Client: The target is a DUF3293 domain-containing protein from Leptospira, possibly a single domain of it: MTEFTQAYLSTLYKVEGLTDPIQLGKKNPELDTILTKYNHENWCFMTAWNPHSNLLDLATNRKRNEDLLSEIKTTAKYIVLNGVGESPDVSWSEESFLVLGIDKDTAQYLARKYEQNAIVIGVREGISELVMVQ

The starting design is a 94-residue minibinder: SLMRRVKARLERRVAEVVGDAEAVERVVEEILRETLERVGADPEGAEELIEHVLRLVRETIARLVAEGSSDAEIVEHVVFDTMQFLAHHLRHPR

Modelled complex:
């Protein structure tokens, strides 16, 4: 198992309104409740920060996320919650979005457009899984 | 953890001098040098990181001041950018 894979497995995907962060390979009952509340089955945790893992400054990354959020909101059916993906010791952090109701193909298209290497997806009552983009 | 302690120190020290851009740069440089020496970072790589971060901090402060940003916003950006580039440098793989 590579160090890169282990870093992904330890990442905490925190979401406003969730006490427990999303973690790869695990279920999240609070997230399931939120999905049920908004009548959605699927979700994606994504960001526009740090394209292809090339570190950018805070202002540039936030502008990229403003563009991503604006594009996501062109579709009224999605519910978007603010999130952050970060290491357990908070030495690394990326502001992100939890998008409810987005299908896998659309999520991958957005991630590719914003030059991301991977996204996290799931379905209600399922485990969270890492999907490599392209 | 070391990174958590460095971040807390950087937050406090930068906030103390946030109205003085040159003082902010000196604080960032001091903390970066101290941290990189403590962890035994390669000297050439450490100098390149410090130079890059200081250039970024200088540009960031100038922009935020011109935009009329609060002292708190300036501290947030300086601390975040410094810590992100430091942590990235120490990890190598990404």
């Amino acid at each position: 198992m590579t160090e890169f894979t282990q870093a992904y497995l330890s990442t905490l995907y925190k979401v406003e309104g969730l006490t427990d962060p999303i973690q790869l390979g695990k279920k999240n009952p609070e997230l399931d409740t939120i999905l049920t509340k908004y009548n959605h089955e699927n979700w994606c945790f994504m960001t526009a920060w740090n394209p292809h893992s090339n570190l950018l400054d805070l202002a540039t990354n936030r502008k990229r996320n403003e563009d991503l959020l604006s594009e996501i909101k062109t579709t009224a059916k999605y519910i978007v919650l603010n999130g952050v993906g970060e290491s357990p010791d908070v030495s690394w952090s990326e502001e992100s979005f939890l998008v409810l109701g987005i299908d896998k193909d659309t999520a991958q298209y957005l991630a590719r457009k914003y030059e991301q290497n991977a996204i996290v997806i799931g379905v209600r009552e399922g485990i969270s899984e890492l999907v490599m983009v392209q | 953890s070391l990174m958590r302690r460095v971040k807390a120190r950087l937050e406090r020290r930068v906030a103390e001098v946030v109205g003085d851009a040159e003082a902010v740069e000196r604080v960032v440089e001091e903390i970066l040098r101290e941290t990189l020496e403590r962890v035994g970072a390669d000297p050439e790589g450490a100098e390149e990181l410090i130079e890059h971060v200081l250039r970024l901090v200088r540009e960031t402060i100038a922009r935020l001041v011109a935009e009329g940003s609060s002292d708190a916003e300036i501290v947030e950006h300086v601390v975040f950018d410094t810590m992100q580039f430091l942590a990235h440098h120490l990890r190598h793989p990404r």

Where does it sit?

Consultant: Mainly with its fourth helix against target Trp49, the stretch from Leu55 to Arg62, and the segment from Pro88 to Ser93. All structures and binding outcomes here are computed, not measured. Each variant is built on the best design so far, the reference.

Client: What's the verdict on binder histidine 77 to serine with glutamine 84 to methionine? His77 rests on target Leu58, and Gln84 hydrogen-bonds to target Ser93's backbone.

Consultant: Unfavorable: much weaker predicted binding, with no reliable placement. Serine offers less packing surface and methionine lacks the amide, so either could be responsible.

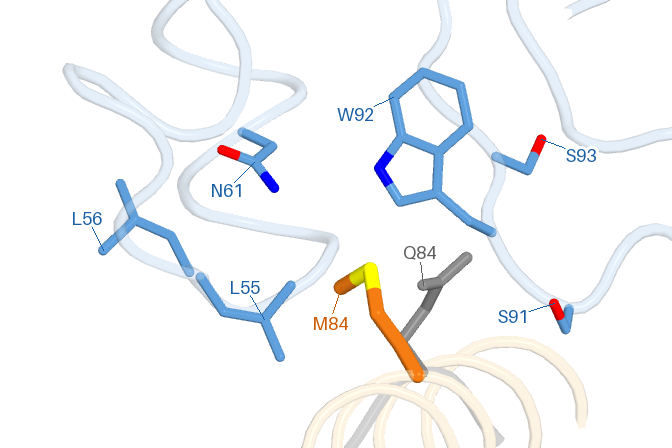
Glutamine 84 to methionine near target Leu55, Trp92 and Ser93, with the old side chain gray, the new orange and target residues blue. In every panel, a dashed line is a polar contact in that particular model; the text follows the consensus of the predictions, so the two can differ.

Client: How does serine 1 to threonine with leucine 56 to phenylalanine rank? Binder Ser1 grazes target Asp89, and binder Leu56 lies against target Asp57.

Consultant: Far below the reference in predicted binding. The docking becomes uncertain; the larger ring may crowd the interface.

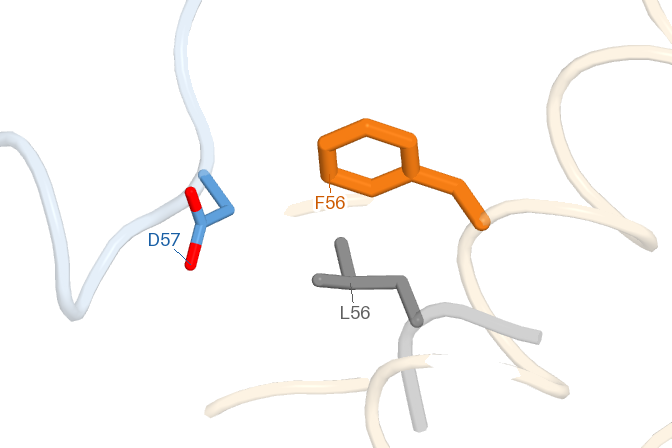
Leucine 56 to phenylalanine beside target Asp57.

Client: Which way do leucine 56 to glutamate and phenylalanine 80 to glutamate push binding? Besides binder Leu56's contact, Phe80 covers target Trp49, Leu58 and Ser93.

Consultant: Sharply downward in the prediction, with no trustworthy arrangement. Plausibly one carboxylate repels target Asp57 while the other replaces a ring suited to a hydrophobic patch.

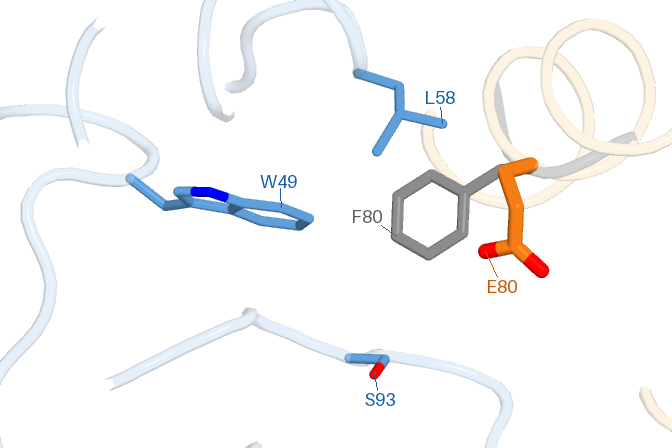
Phenylalanine 80 to glutamate, overlaid on the reference pose, with target Trp49, Leu58 and Ser93.

Client: Is binding preserved with phenylalanine 85 to leucine and arginine 91 to alanine? The originals lean on target Leu55 and Trp92, respectively.

Consultant: No, it's predicted to be reduced. Neither replacement keeps a steady contact, probably for lack of reach. Binder Gln84 also shifts its backbone hydrogen bond from target Ser93 to target Leu56.

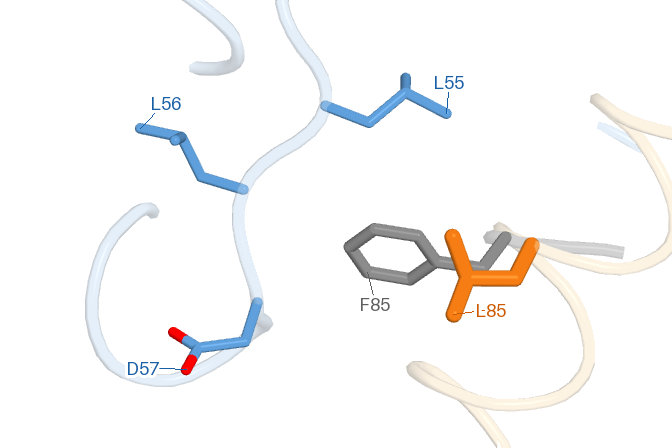
Phenylalanine 85 to leucine near target Leu55, Leu56 and Asp57.

Client: Does binding survive serine 69 to alanine and aspartate 81 to asparagine? Binder Ser69 has no lasting contact; Asp81 lies against target Asp57 and hydrogen-bonds to target Leu58's backbone.

Consultant: Yes, and it is predicted to improve greatly, making this the reference. Asn81 keeps those contacts without the negative charge, so relieved repulsion is the likeliest reason, though the edits aren't separated. Binder Gln84 trades target Ser93 for hydrogen bonds to target Asn50 and Leu56's backbone.

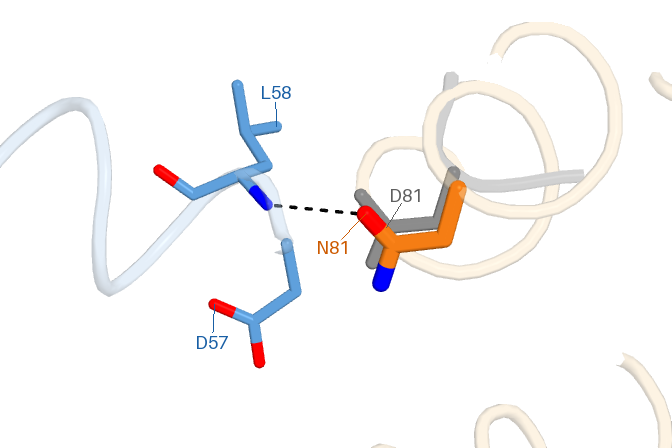
Aspartate 81 to asparagine beside target Asp57 and Leu58.

Client: Are arginine 63 to tyrosine and alanine 87 to glycine a gain or a loss? Binder Arg63 forms a salt bridge with target Asp57, and Ala87 meets target Ser91.

Consultant: Seemingly a gain in modelled binding, and both carry forward. Tyr63 only brushes target Ala59, and Gly87 target Ser91. Binder Arg91 gains a hydrogen bond to that serine, perhaps because glycine leaves room. The salt bridge appears dispensable.

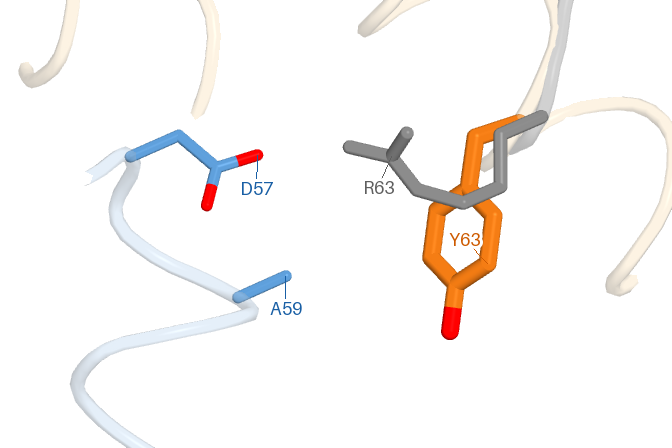
Arginine 63 to tyrosine near target Asp57 and Ala59.

Client: What's the verdict on histidine 52 to phenylalanine with phenylalanine 80 to tyrosine? Binder His52 makes no steady contact; Phe80 sits on target Trp49 and Leu58.

Consultant: Unfavorable: weaker computed binding. Phe52 makes no contact either, while Tyr80 keeps the packing and adds a hydrogen bond to target Ser93's backbone. Burying the hydroxyl may cost more than that bond repays.

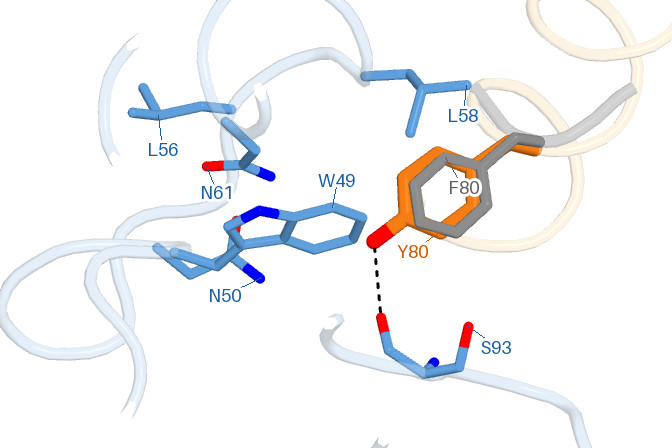
Phenylalanine 80 to tyrosine among target Trp49, Leu58 and Ser93.

Client: Where do leucine 56 to histidine, histidine 77 to arginine and methionine 83 to glycine rank together? Binder Leu56 skims target Asp57, His77 contacts target Leu58 and Ala59, and Met83 grazes target Ser91.

Consultant: Far below the reference, by prediction, without a dependable pose. Arginine might repel target Arg62, and glycine might loosen the helix; the blame can't be apportioned.

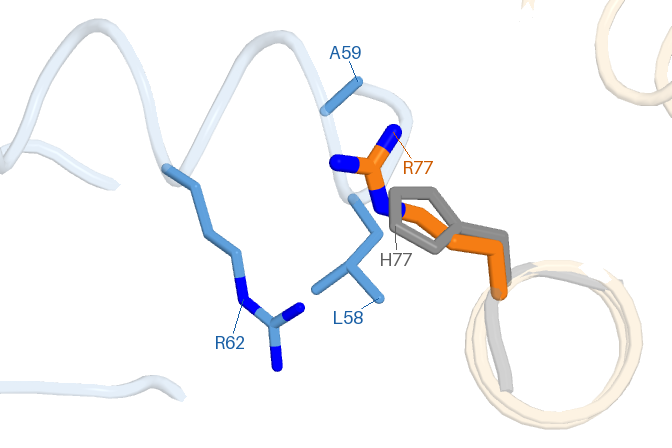
Histidine 77 to arginine, overlaid on the reference pose, with target Leu58, Ala59 and Arg62.

Client: In which direction do alanine 23 to glutamate and glutamate 47 to aspartate move binding? Neither original holds on to the target.

Consultant: Nowhere; predicted binding stays about put, and the reference stands. The replacements also stay out of contact, which probably explains it.

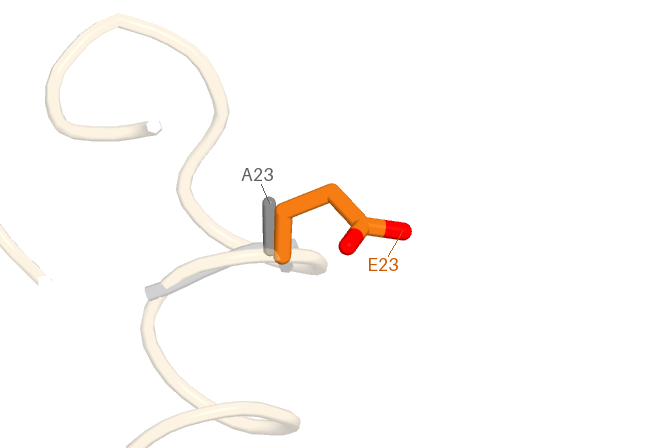
Alanine 23 to glutamate, with no target residue close enough to draw.

Client: Is binding preserved with lysine 7 to glutamate and glutamate 76 to isoleucine? Binder Lys7 has no regular partner; Glu76 touches target Leu58 and pairs with target Arg62.

Consultant: No, it's greatly reduced in the model, and the placement is doubtful. Isoleucine cannot form the salt bridge, a likely cause, although reversing the charge at 7 could contribute.

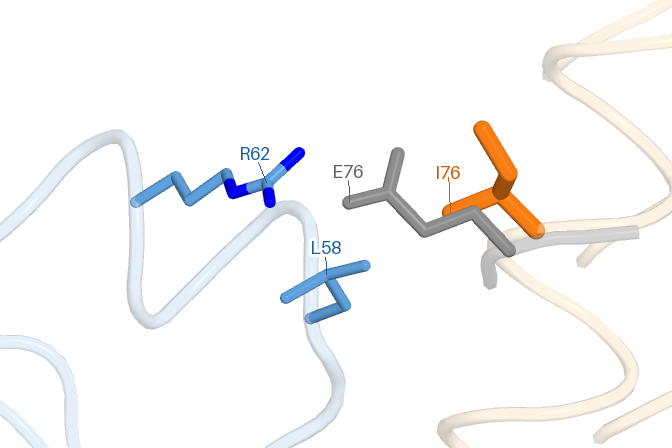
Glutamate 76 to isoleucine beside target Leu58 and Arg62.

Client: Does binding survive arginine 4 to valine with glutamate 76 to leucine? Binder Arg4 hydrogen-bonds to target Pro88's backbone, and Glu76 has that salt bridge.

Consultant: No, it is expected to weaken greatly. Val4 loses contact, and binder Gln84 loses its bond to target Leu56. Leu76 still meets target Leu58, suggesting that packing cannot replace the charge pair.

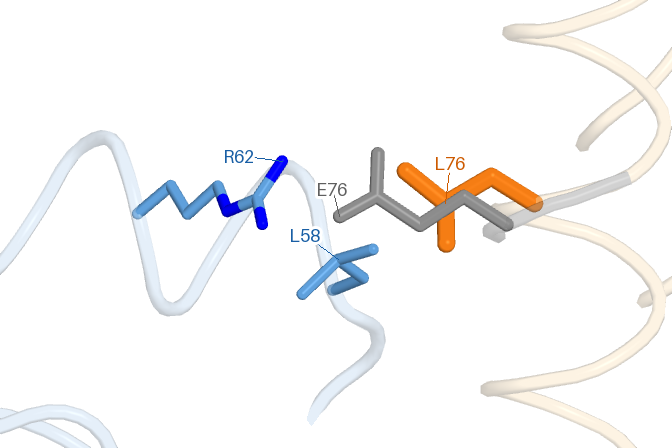
Glutamate 76 to leucine beside target Leu58 and Arg62.

Client: Gain or loss for asparagine 81 to histidine with glutamine 84 to tyrosine? Binder Asn81 and Gln84 rest on target Asp57 and Leu55, bonding to the backbone of target Leu58 and Leu56, respectively.

Consultant: Seemingly a large loss in predicted binding, with no convincing pose. Rings probably fit poorly where slim amides reach the backbone.

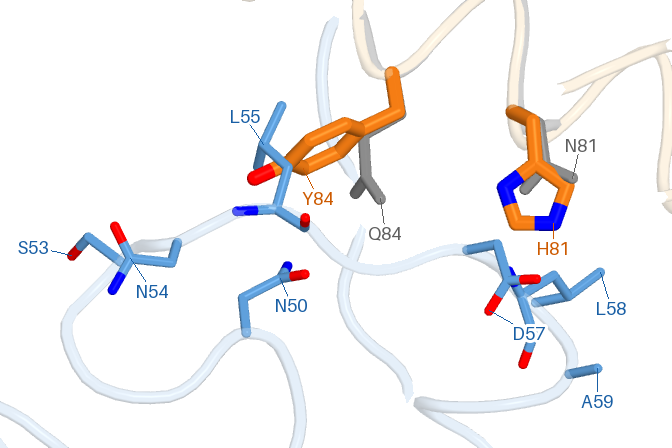
Glutamine 84 to tyrosine and asparagine 81 to histidine, overlaid on the reference pose, near target Asn50, Leu55, Asp57 and Leu58.

Client: What's the verdict on serine 1 to alanine with methionine 83 to valine? The originals lightly touch target Asp89 and Ser91, respectively.

Consultant: Indifferent: no real predicted change, so neither is kept. Ala1 loses contact, Val83 skims target Val90 and Ser91, and binder Gln84 shifts toward target Trp92 and Ser93. The lost contacts were probably worth little.

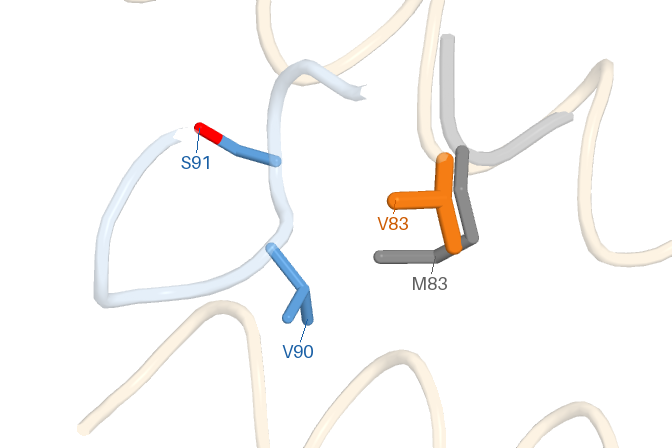
Methionine 83 to valine near target Val90 and Ser91.

Client: How do arginine 4 to methionine, tyrosine 63 to glutamate and methionine 83 to arginine rank? Binder Arg4 bonds to target Pro88, while Tyr63 and Met83 brush target Ala59 and Ser91.

Consultant: Above the reference in predicted binding, so this variant replaces it. Met4 settles on target Val90, and Arg83 hydrogen-bonds to that valine's backbone. Together they may outweigh Glu63's proximity to the like-charged target Asp57.

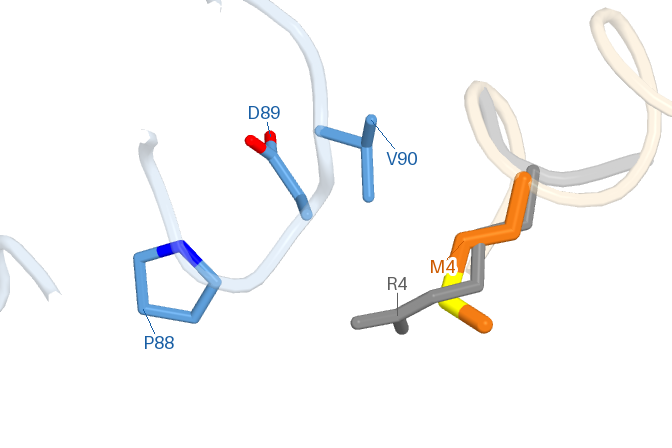
Arginine 4 to methionine near target Pro88, Asp89 and Val90.

Client: Which way do asparagine 81 to glutamate and phenylalanine 85 to alanine push binding? Binder Asn81 engages target Asp57 and Leu58; Phe85 covers target Leu55.

Consultant: Steeply downward, as modelled. Glu81 keeps the contacts but returns an acid beside target Asp57, and Ala85 no longer reaches target Leu55. Both probably hurt.

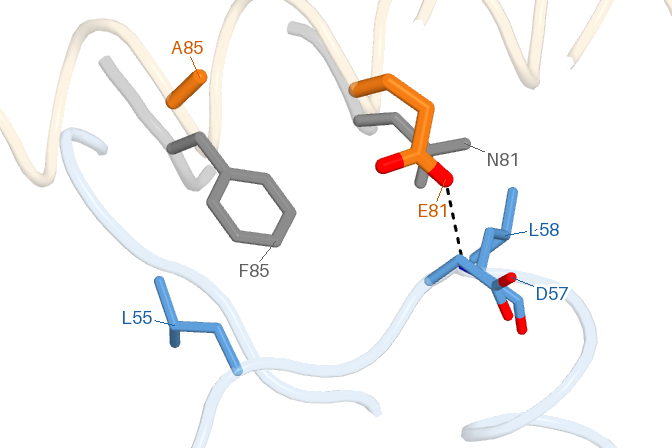
Asparagine 81 to glutamate and phenylalanine 85 to alanine with target Leu55, Asp57 and Leu58.

Client: Is binding preserved with serine 1 to lysine and phenylalanine 80 to serine? Binder Ser1 now touches target Asp89 and bonds to its backbone; Phe80 spans target Trp49 and Leu58.

Consultant: No, the prediction is reduced binding. Lys1 loses contact and Ser80 keeps only target Leu58. Binder Arg83 and Gln84 gain hydrogen bonds to target Ser93, apparently too little to make up for the missing ring.

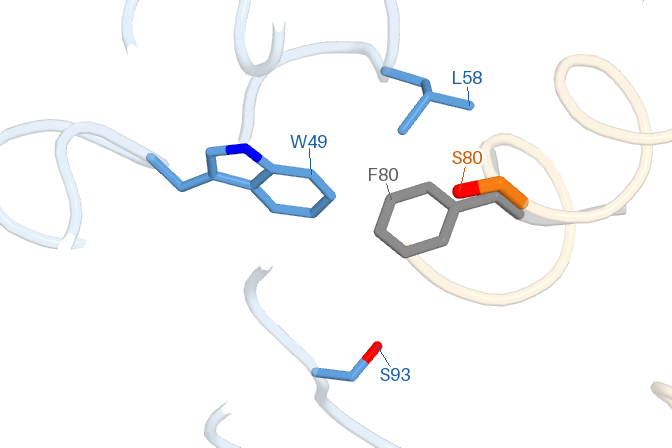
Phenylalanine 80 to serine with target Trp49, Leu58 and Ser93.

Client: Does binding survive methionine 4 to arginine, phenylalanine 80 to tyrosine and arginine 83 to methionine intact? Binder Met4 and Arg83 hold target Val90; Phe80 lies on target Trp49 and Leu58.

Consultant: No, it weakens in the model. Arg4 keeps target Val90 and bonds to the backbone of target Pro88 and Asp89, and Tyr80 again bonds to target Ser93. But Met83 makes only glancing contact, and binder Arg91 loses its bond to target Ser91's backbone. Those losses or the hydroxyl could explain it.

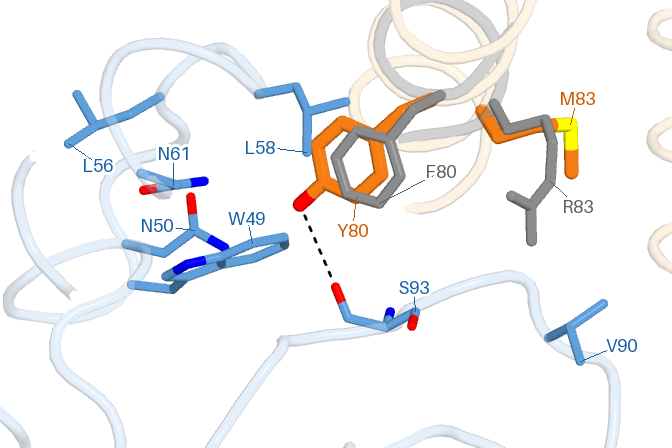
Phenylalanine 80 to tyrosine and arginine 83 to methionine near target Trp49, Leu58, Val90 and Ser93.

Client: Which design is best overall?

Consultant: The one carrying Met4, Glu63, Ala69, Asn81, Arg83 and Gly87, with a confidently modelled interface and far better predicted binding than the start: SLMMRVKARLERRVAEVVGDAEAVERVVEEILRETLERVGADPEGAEELIEHVLRLVRETIAELVAEGASDAEIVEHVVFNTRQFLGHHLRHPR

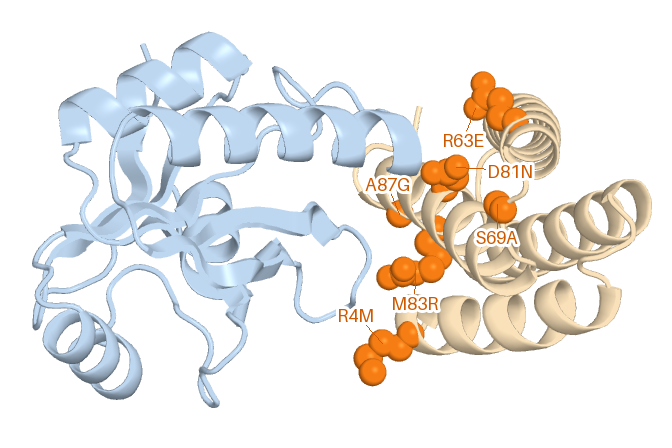
The final complex, target pale blue and binder pale orange, with side chains that differ from the start as orange spheres.

Client: What does this target want from a binder?

Consultant: With the caveat that edits always came in groups, the predictions favor a fourth helix mixing packing with well-placed polar groups. That means phenylalanines at binder 80, over target Trp49 and Leu58, and at 85, over target Leu55; histidine at 77; and glutamate at 76 facing target Arg62. Neutral amides at binder 81 and 84 reach the target backbone. Binder Met4, Arg83 and Arg91 suit target Val90 through Trp92.

They disfavor acids at binder 81, rings at 81 and 84, polar replacements at 80, smaller side chains at 85, hydrophobic replacements at 76, and replacing binder Leu56. Extra hydrogen bonds alone do not promise stronger predicted binding.